User: The target is CENP-V/GFA domain-containing protein: MTTETYKGSCHCGAVRFEVRTALTPAGRCNCSLCRRKGALMTPMIDVADVKIVSGEESLTLYQFNTRTAKHYFCKHCGIYPFHQTRKAPNLWRANIGCLDGVDPYALEAGVADGASLSVLEDA

The starting nanobody, numbered sequentially along its chain, is: EVQLLESGGGEVQPGGSLRLSCAASGFTFSTYDMSWYRQAPGKQREWVSVIDNRGTTNYAESVKGRFTISRDNAKNTLYLQMSSLRAEDTAVYYCVRLLINLPGSTENGHNYWGQGTLVTVKP

Predicted structure:
Amino acid sequence: MTTETYKGSCHCGAVRFEVRTALTPAGRCNCSLCRRKGALMTPMIDVADVKIVSGEESLTLYQFNTRTAKHYFCKHCGIYPFHQTRKAPNLWRANIGCLDGVDPYALEAGVADGASLSVLEDA
Amino acid sequence: EVQLLESGGGEVQPGGSLRLSCAASGFTFSTYDMSWYRQAPGKQREWVSVIDNRGTTNYAESVKGRFTISRDNAKNTLYLQMSSLRAEDTAVYYCVRLLINLPGSTENGHNYWGQGTLVTVKP
Repeated sequence: MTTETYKGSCHCGAVRFEVRTALTPAGRCNCSLCRRKGALMTPMIDVADVKIVSGEESLTLYQFNTRTAKHYFCKHCGIYPFHQTRKAPNLWRANIGCLDGVDPYALEAGVADGASLSVLEDA
Repeated sequence: EVQLLESGGGEVQPGGSLRLSCAASGFTFSTYDMSWYRQAPGKQREWVSVIDNRGTTNYAESVKGRFTISRDNAKNTLYLQMSSLRAEDTAVYYCVRLLINLPGSTENGHNYWGQGTLVTVKP
């Protein structure tokens, strides 16, 4: 998979970030939170390849169940730019719809079948 | 200002053990996820291990079962206990404070890296 650096933002522009990542395989999770947000997410990214350029004070954190995963939203426009996965604190995913120059509708998207989805029900 | 000062590196024989320490200051240590990365000569930086602010750990497959990450929040110190060391473990090891851990937002939206400590496992 080709890894590139992408700039991204929430909708209102308050949160700006950069990620170094591949775009495939892209997917949506069908867990209770993810089916509501509907975001197409990158593969897992090592957090060393994530930078919040500005607007960290505009992020709000949401956690549920085990409170292991960290779900971030822009508190102004509600857009979900990225999260820290439940799998590991260093593994993140970014919302492809937030990345400049990327059409998320041009990507093949799967429903992540599962392993990370079932984690929400146990953990 | 954020400071991360690694120590405990040195020369060891194969099969030996070392304990790395990272003294942290300039931020509220207990609220941040912490990680170890390493970089061997001529190679890309590699994730080694992570411990979140709640103590949940994860490891790269190459070190699983041999390395143990831990933290002492009272002493603002991160540790990496390394055992059964091999020649391929030779690298500069970096202590990393991972970006953003809401609520309580960081002053910066990027990872902070220490200066590194060299571990040499003799052939």

All structures and binding effects here are computed, not measured. Should I worry that I100→Y in the binder might wreck binding?

Advisor: Yes, binding is predicted to worsen. In the binder's CDR3, I100 rests against target I52 and E56. The tyrosine mutant has no reliable pose, so a poor fit for the larger ring is only a guess. The starting design remains the reference.

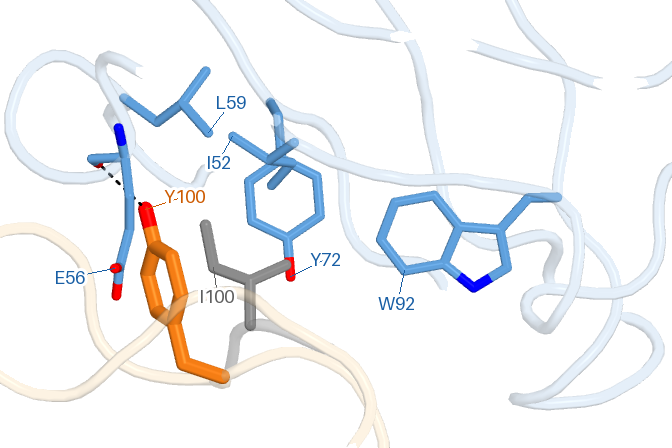
Binder I100→Y, with the old side chain gray, the new one orange, and target I52, E56, L59, Y72 and W92 blue. Each close-up shows one of several predicted models, with close polar atoms joined by dashes; some don't hold up in repeat predictions, and the text doesn't count them.

User: Does the N111→F mutant bind more tightly or more loosely than the reference?

Advisor: More loosely, by prediction. CDR3 residue N111 hydrogen-bonds to the backbone of target V47. A phenylalanine side chain cannot make that bond, which may explain the loss, though the mutant cannot be placed with confidence.

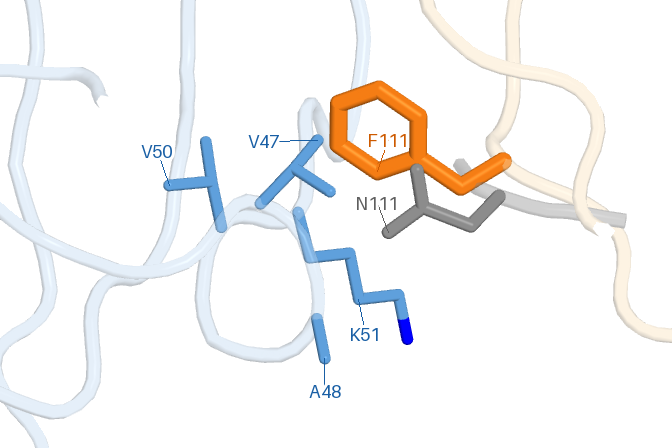
Binder N111→F with target V47, A48, V50 and K51.

User: If N101→I and N108→S were adopted together, would they be worth keeping?

Advisor: Yes, predicted binding improves, and this mutant becomes the reference. Both positions are in CDR3. Binder N101 hydrogen-bonds to target K70, whereas isoleucine nestles among target I52, E56, L59, Y72 and F82. Binder N108 only grazes target E56, and serine makes no lasting contact.

Elsewhere, binder N58 gains a hydrogen bond to the backbone of target K87, while binder V50 loses target N90 and binder I100 loses target I52 and E56. Covering a largely hydrophobic patch with isoleucine plausibly drives the gain, but neither mutation is tested alone.

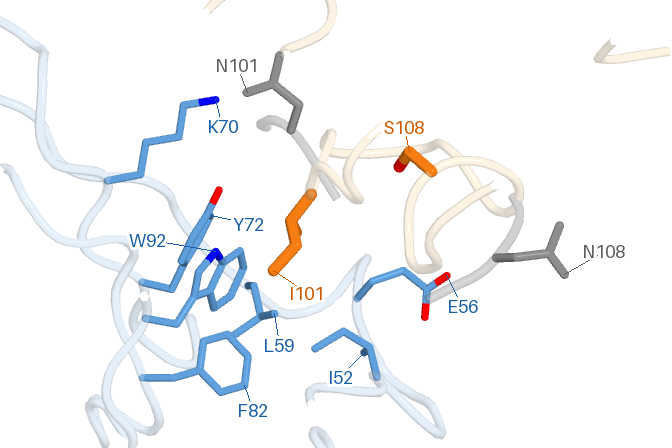
Binder N101→I and N108→S with target I52, E56, L59, K70, Y72, F82 and W92.

User: Does L99→W strengthen the binder's hold on the target?

Advisor: No, modelled binding gets much weaker. L99 in CDR3 fits against a hydrophobic cluster formed by target V47, V50 and W92. Tryptophan is also hydrophobic but probably too bulky for that space, although there is no trustworthy pose to confirm it.

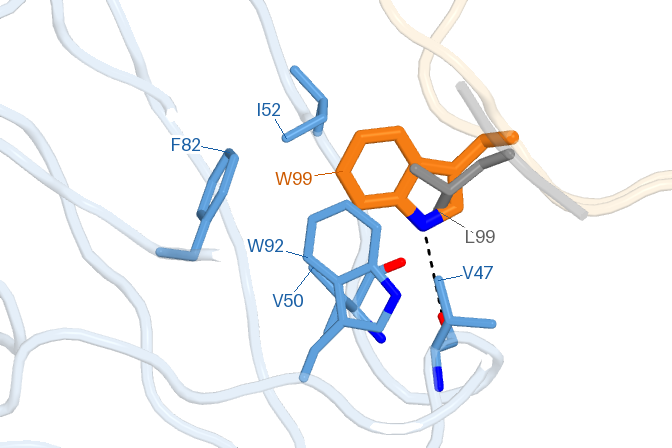
Binder L99→W with target V47, V50, I52, F82 and W92.

User: I'm worried D33→E might damage binding. Should I be?

Advisor: Yes, binding is expected to decline. D33 in CDR1 forms a salt bridge with target K70 and lies against target P89. The longer glutamate keeps both and adds a hydrogen bond to target Q84, so the contacts do not explain the decline.

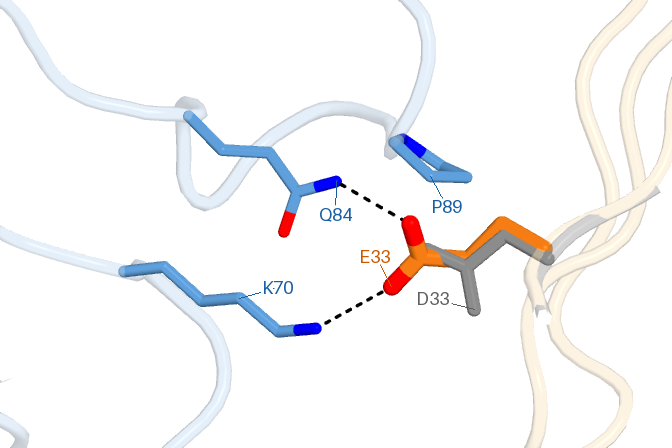
Binder D33→E with target K70, Q84 and P89.

User: Is binding tighter or looser with D33→Y?

Advisor: Neither; it is predicted to bind about as well. Tyrosine replaces the salt bridge to target K70 with a hydrogen bond and still meets target P89. Binder R45 gains a salt bridge with target D49, and binder N111 a hydrogen bond to the backbone of target V50. Meanwhile, binder N58 and L98 lose contact with target A88 and N90, respectively. These shifts may offset each other, and a negative charge here seems dispensable. The reference keeps D33.

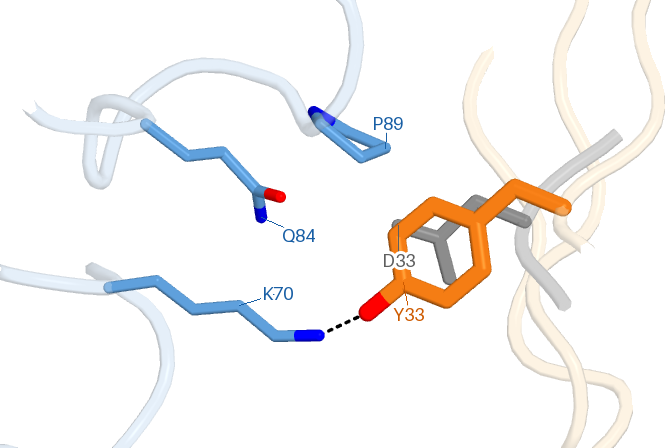
Binder D33→Y with target K70, Q84 and P89.

User: Would R54→Y be worth keeping for binding purposes?

Advisor: No, computed binding declines with it. R54 in CDR2 hydrogen-bonds to the backbone of target T66, while tyrosine finds no stable partner. Arginine's long, flexible side chain probably reaches this target loop in a way that a rigid ring cannot.

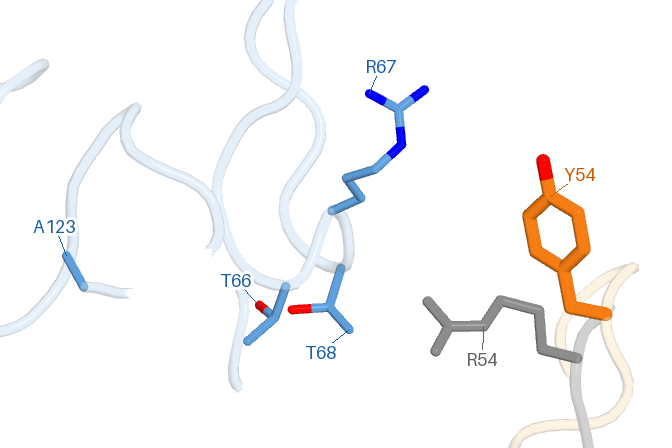
Binder R54→Y with target T66, R67, T68 and A123.

User: Would the S105→K mutant outcompete the reference for the target?

Advisor: Plausibly not; the predictions have them evenly matched. S105 in CDR3 just brushes target E56, and lysine forms no persistent contact despite its complementary charge. The mutant also loses the links from binder D33 to target K70, binder N58 to target K87 and binder I101 to target E56, apparently at little cost. The reference keeps S105.

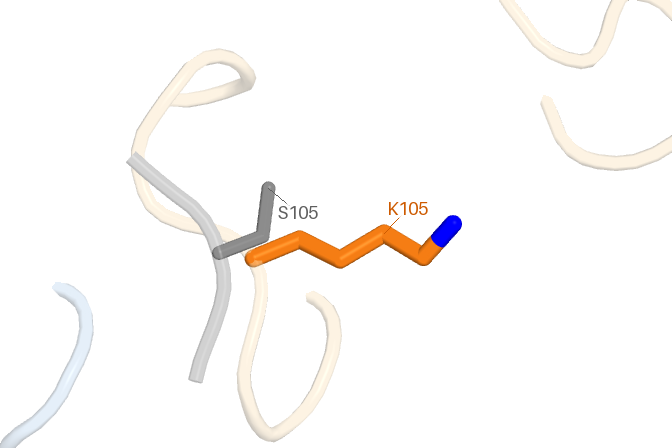
Binder S105→K, with no target residue near enough to be drawn.

User: Do L99→I and N111→D together strengthen binding?

Advisor: No, predicted binding becomes far weaker. In the reference, L99 sits against target V47, V50 and W92, and binder N111 bonds to the backbone of target V47. The mutant has no dependable pose. Isoleucine branches closer to the backbone than leucine and may fit the cluster poorly, while aspartate adds a charge and lacks asparagine's hydrogen-bond donor. Either or both could be responsible.

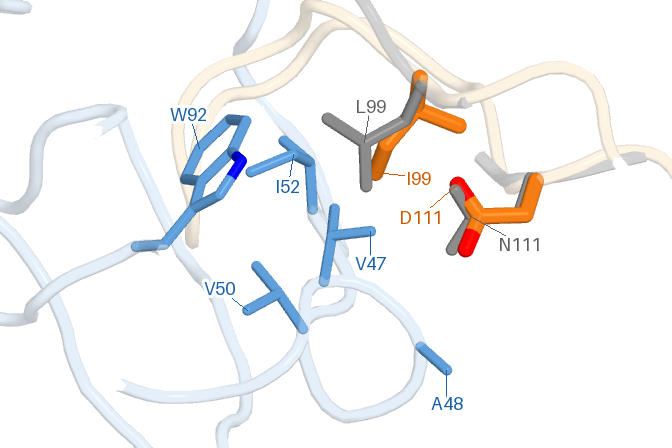
Binder L99→I and N111→D, laid onto the reference's pose, with target V47, A48, V50, I52 and W92.

User: Should I worry about N111→F on the current reference?

Advisor: Yes, binding is predicted to worsen sharply. Binder N111 still bonds to the backbone of target V47, and the phenylalanine mutant again cannot be positioned reliably. The mutations at binder positions 101 and 108 do not appear to relieve the need for a small polar side chain here.

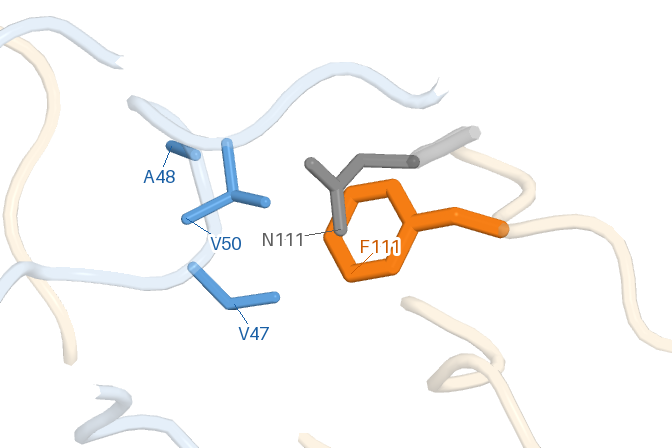
Binder N111→F with target V47, A48 and V50.

User: Does H110→N make the binder hold on more tightly or more loosely?

Advisor: More tightly in the predictions, making this the new reference. H110 in CDR3 has no consistent contact, whereas asparagine lies against target I52 and hydrogen-bonds to its backbone. Neighbouring binder N111 also gains a bond to the backbone of target V50. The smaller amide may let the loop settle along this target strand. That seems to outweigh losing the links from binder D33, N58 and I101 to target K70, K87 and E56, respectively.

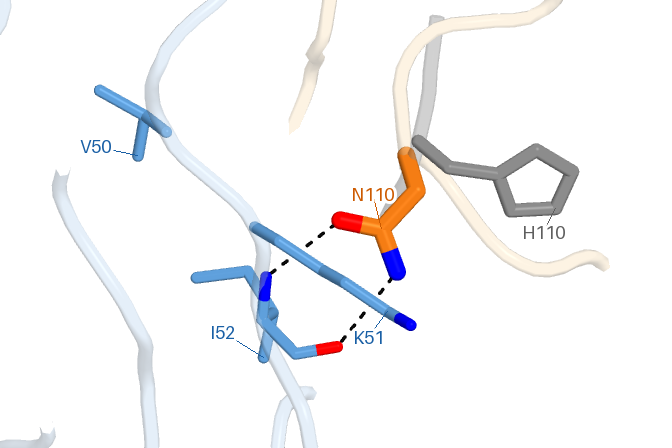
Binder H110→N with target V50, K51 and I52.

User: If L99→D were adopted, would it earn its place?

Advisor: No, modelled binding falls steeply. Binder L99 covers target V47, V50 and W92, and no convincing pose emerges with aspartate. A short, charged side chain would probably fill this hydrophobic site poorly and be costly to bury.

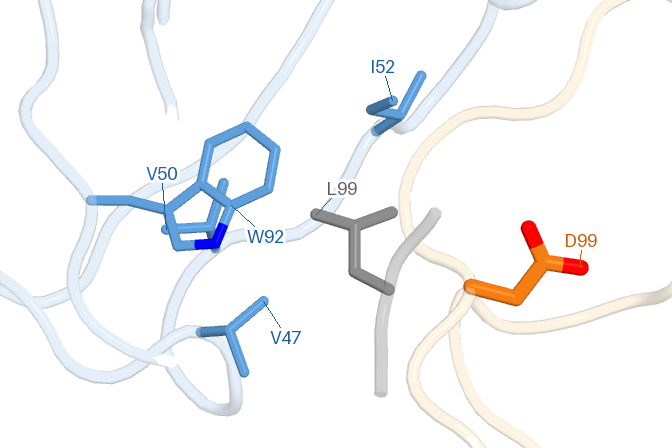
Binder L99→D with target V47, V50, I52 and W92.

User: Would the I101→F mutant beat the reference to the target?

Advisor: No, it is expected to lose. Binder I101 touches target I52, L59, Y72 and F82, and phenylalanine keeps them all while adding target E56. The contacts alone do not account for the result, though the flat ring may match the patch less well than a branched chain.

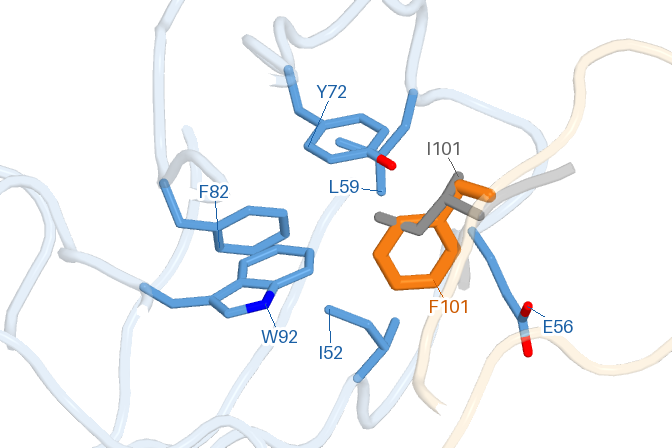
Binder I101→F with target I52, E56, L59, Y72, F82 and W92.

User: Does N111→P strengthen the binder's grip?

Advisor: No, computed binding gets much weaker. Binder N111 hydrogen-bonds to the backbone at target V47 and V50, while proline only skims them. Binder D33 regains its salt bridge with target K70, but that does not compensate. Like the phenylalanine and aspartate side chains, proline has no hydrogen-bond donor, which suggests that asparagine's amide matters. It may also distort the loop.

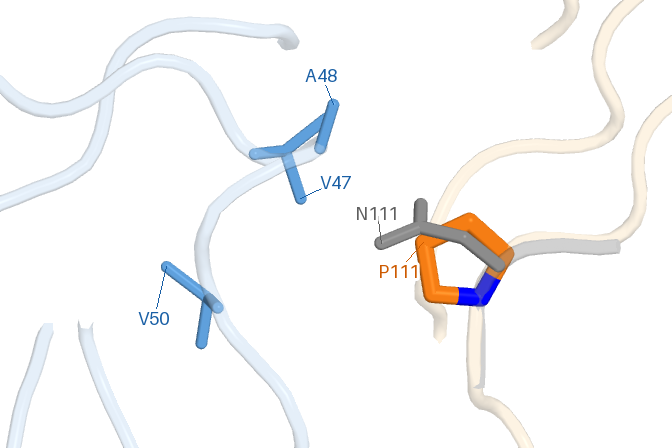
Binder N111→P with target V47, A48 and V50.

User: I'm worried that N58→L with L99→P might wreck binding. Should I be?

Advisor: Yes, a large loss is predicted. N58 in CDR2 lightly touches target K87 and A88, and leucine settles against A88. At binder position 99, proline keeps target V47 and W92 but loses target V50.

Nearby, binder L98 trades target V47 for P89, and binder I101 loses target F82. Binder N111 gains packing against target V47, and binder D33 regains its salt bridge with target K70. Poorer filling of the hydrophobic cluster would fit the other mutants at position 99, but the effect of N58→L cannot be separated out.

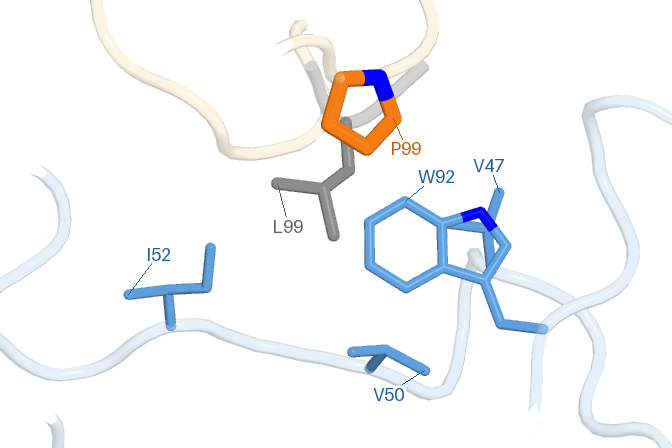
Binder L99→P with target V47, V50, I52 and W92.

User: On the current reference, does I100→Y give tighter or looser binding?

Advisor: Far tighter, by prediction, and it becomes the reference. Binder I100 now makes only glancing contact with target E56 and K70, whereas tyrosine lies against K70, plausibly along the lysine's hydrocarbon stem. Binder D33 recovers its salt bridge to that lysine, binder R54 bonds to the backbone of target T66, and binder L98 meets target P89. Binder I101 loses target F82, and binder N111 loses its bond to target V50.

The same mutation is predicted to weaken the starting design, where I100 rests on target I52 and E56. With binder I101 and N110 now covering target I52, position 100 may be free to take a different role.

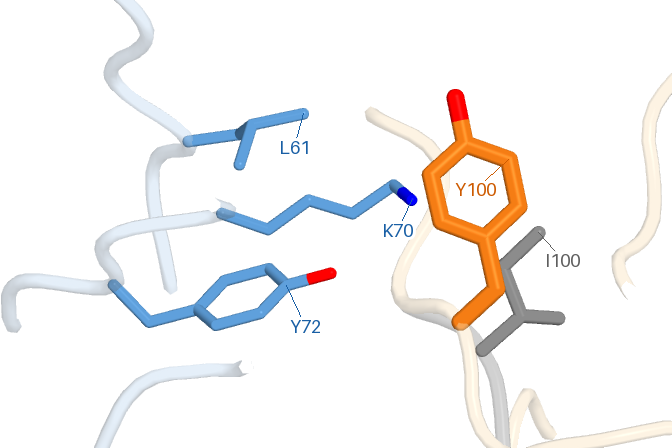
Binder I100→Y with target L61, K70 and Y72.

User: Which design is best overall, and what does this target want from a binder?

Advisor: The best carries I100→Y, N101→I, N108→S and H110→N, and is predicted to bind far better than the start, with a confidently modelled interface. Its sequence is: EVQLLESGGGEVQPGGSLRLSCAASGFTFSTYDMSWYRQAPGKQREWVSVIDNRGTTNYAESVKGRFTISRDNAKNTLYLQMSSLRAEDTAVYYCVRLLYILPGSTESGNNYWGQGTLVTVKP

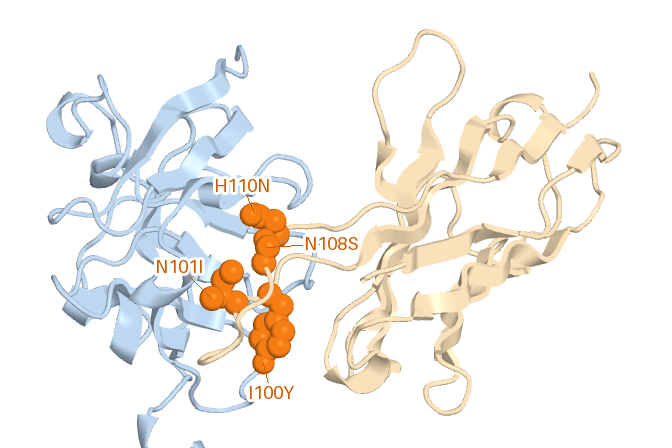
The whole final complex, with the target pale blue, the binder pale orange, and side chains that differ from the start as orange spheres.

The predictions favor a CDR3 with a closely fitted aliphatic core: binder L99 against target V47, V50 and W92, and binder I101 against target I52, E56, L59 and Y72. Beside it, they favor small amides, with binder N110 and N111 bonding to the target backbone at I52 and V47. Binder Y100 on target K70 is favored alongside the other retained mutations, but not alone. In the final model, binder S108, G109 and N110 also hydrogen-bond to target E56.

Around this core, the predictions prefer arginine to tyrosine at binder position 54, near target T66. At binder position 33, facing target K70, aspartate or tyrosine does better than glutamate. Binder Y37, W47, V50 and W113 contact the target loops around D46 and N90, but no mutant tests them.

The changes to avoid are bulk or charge at binder position 99, and probably isoleucine or proline there too, along with phenylalanine at 101 and side chains at 111 that cannot donate a hydrogen bond.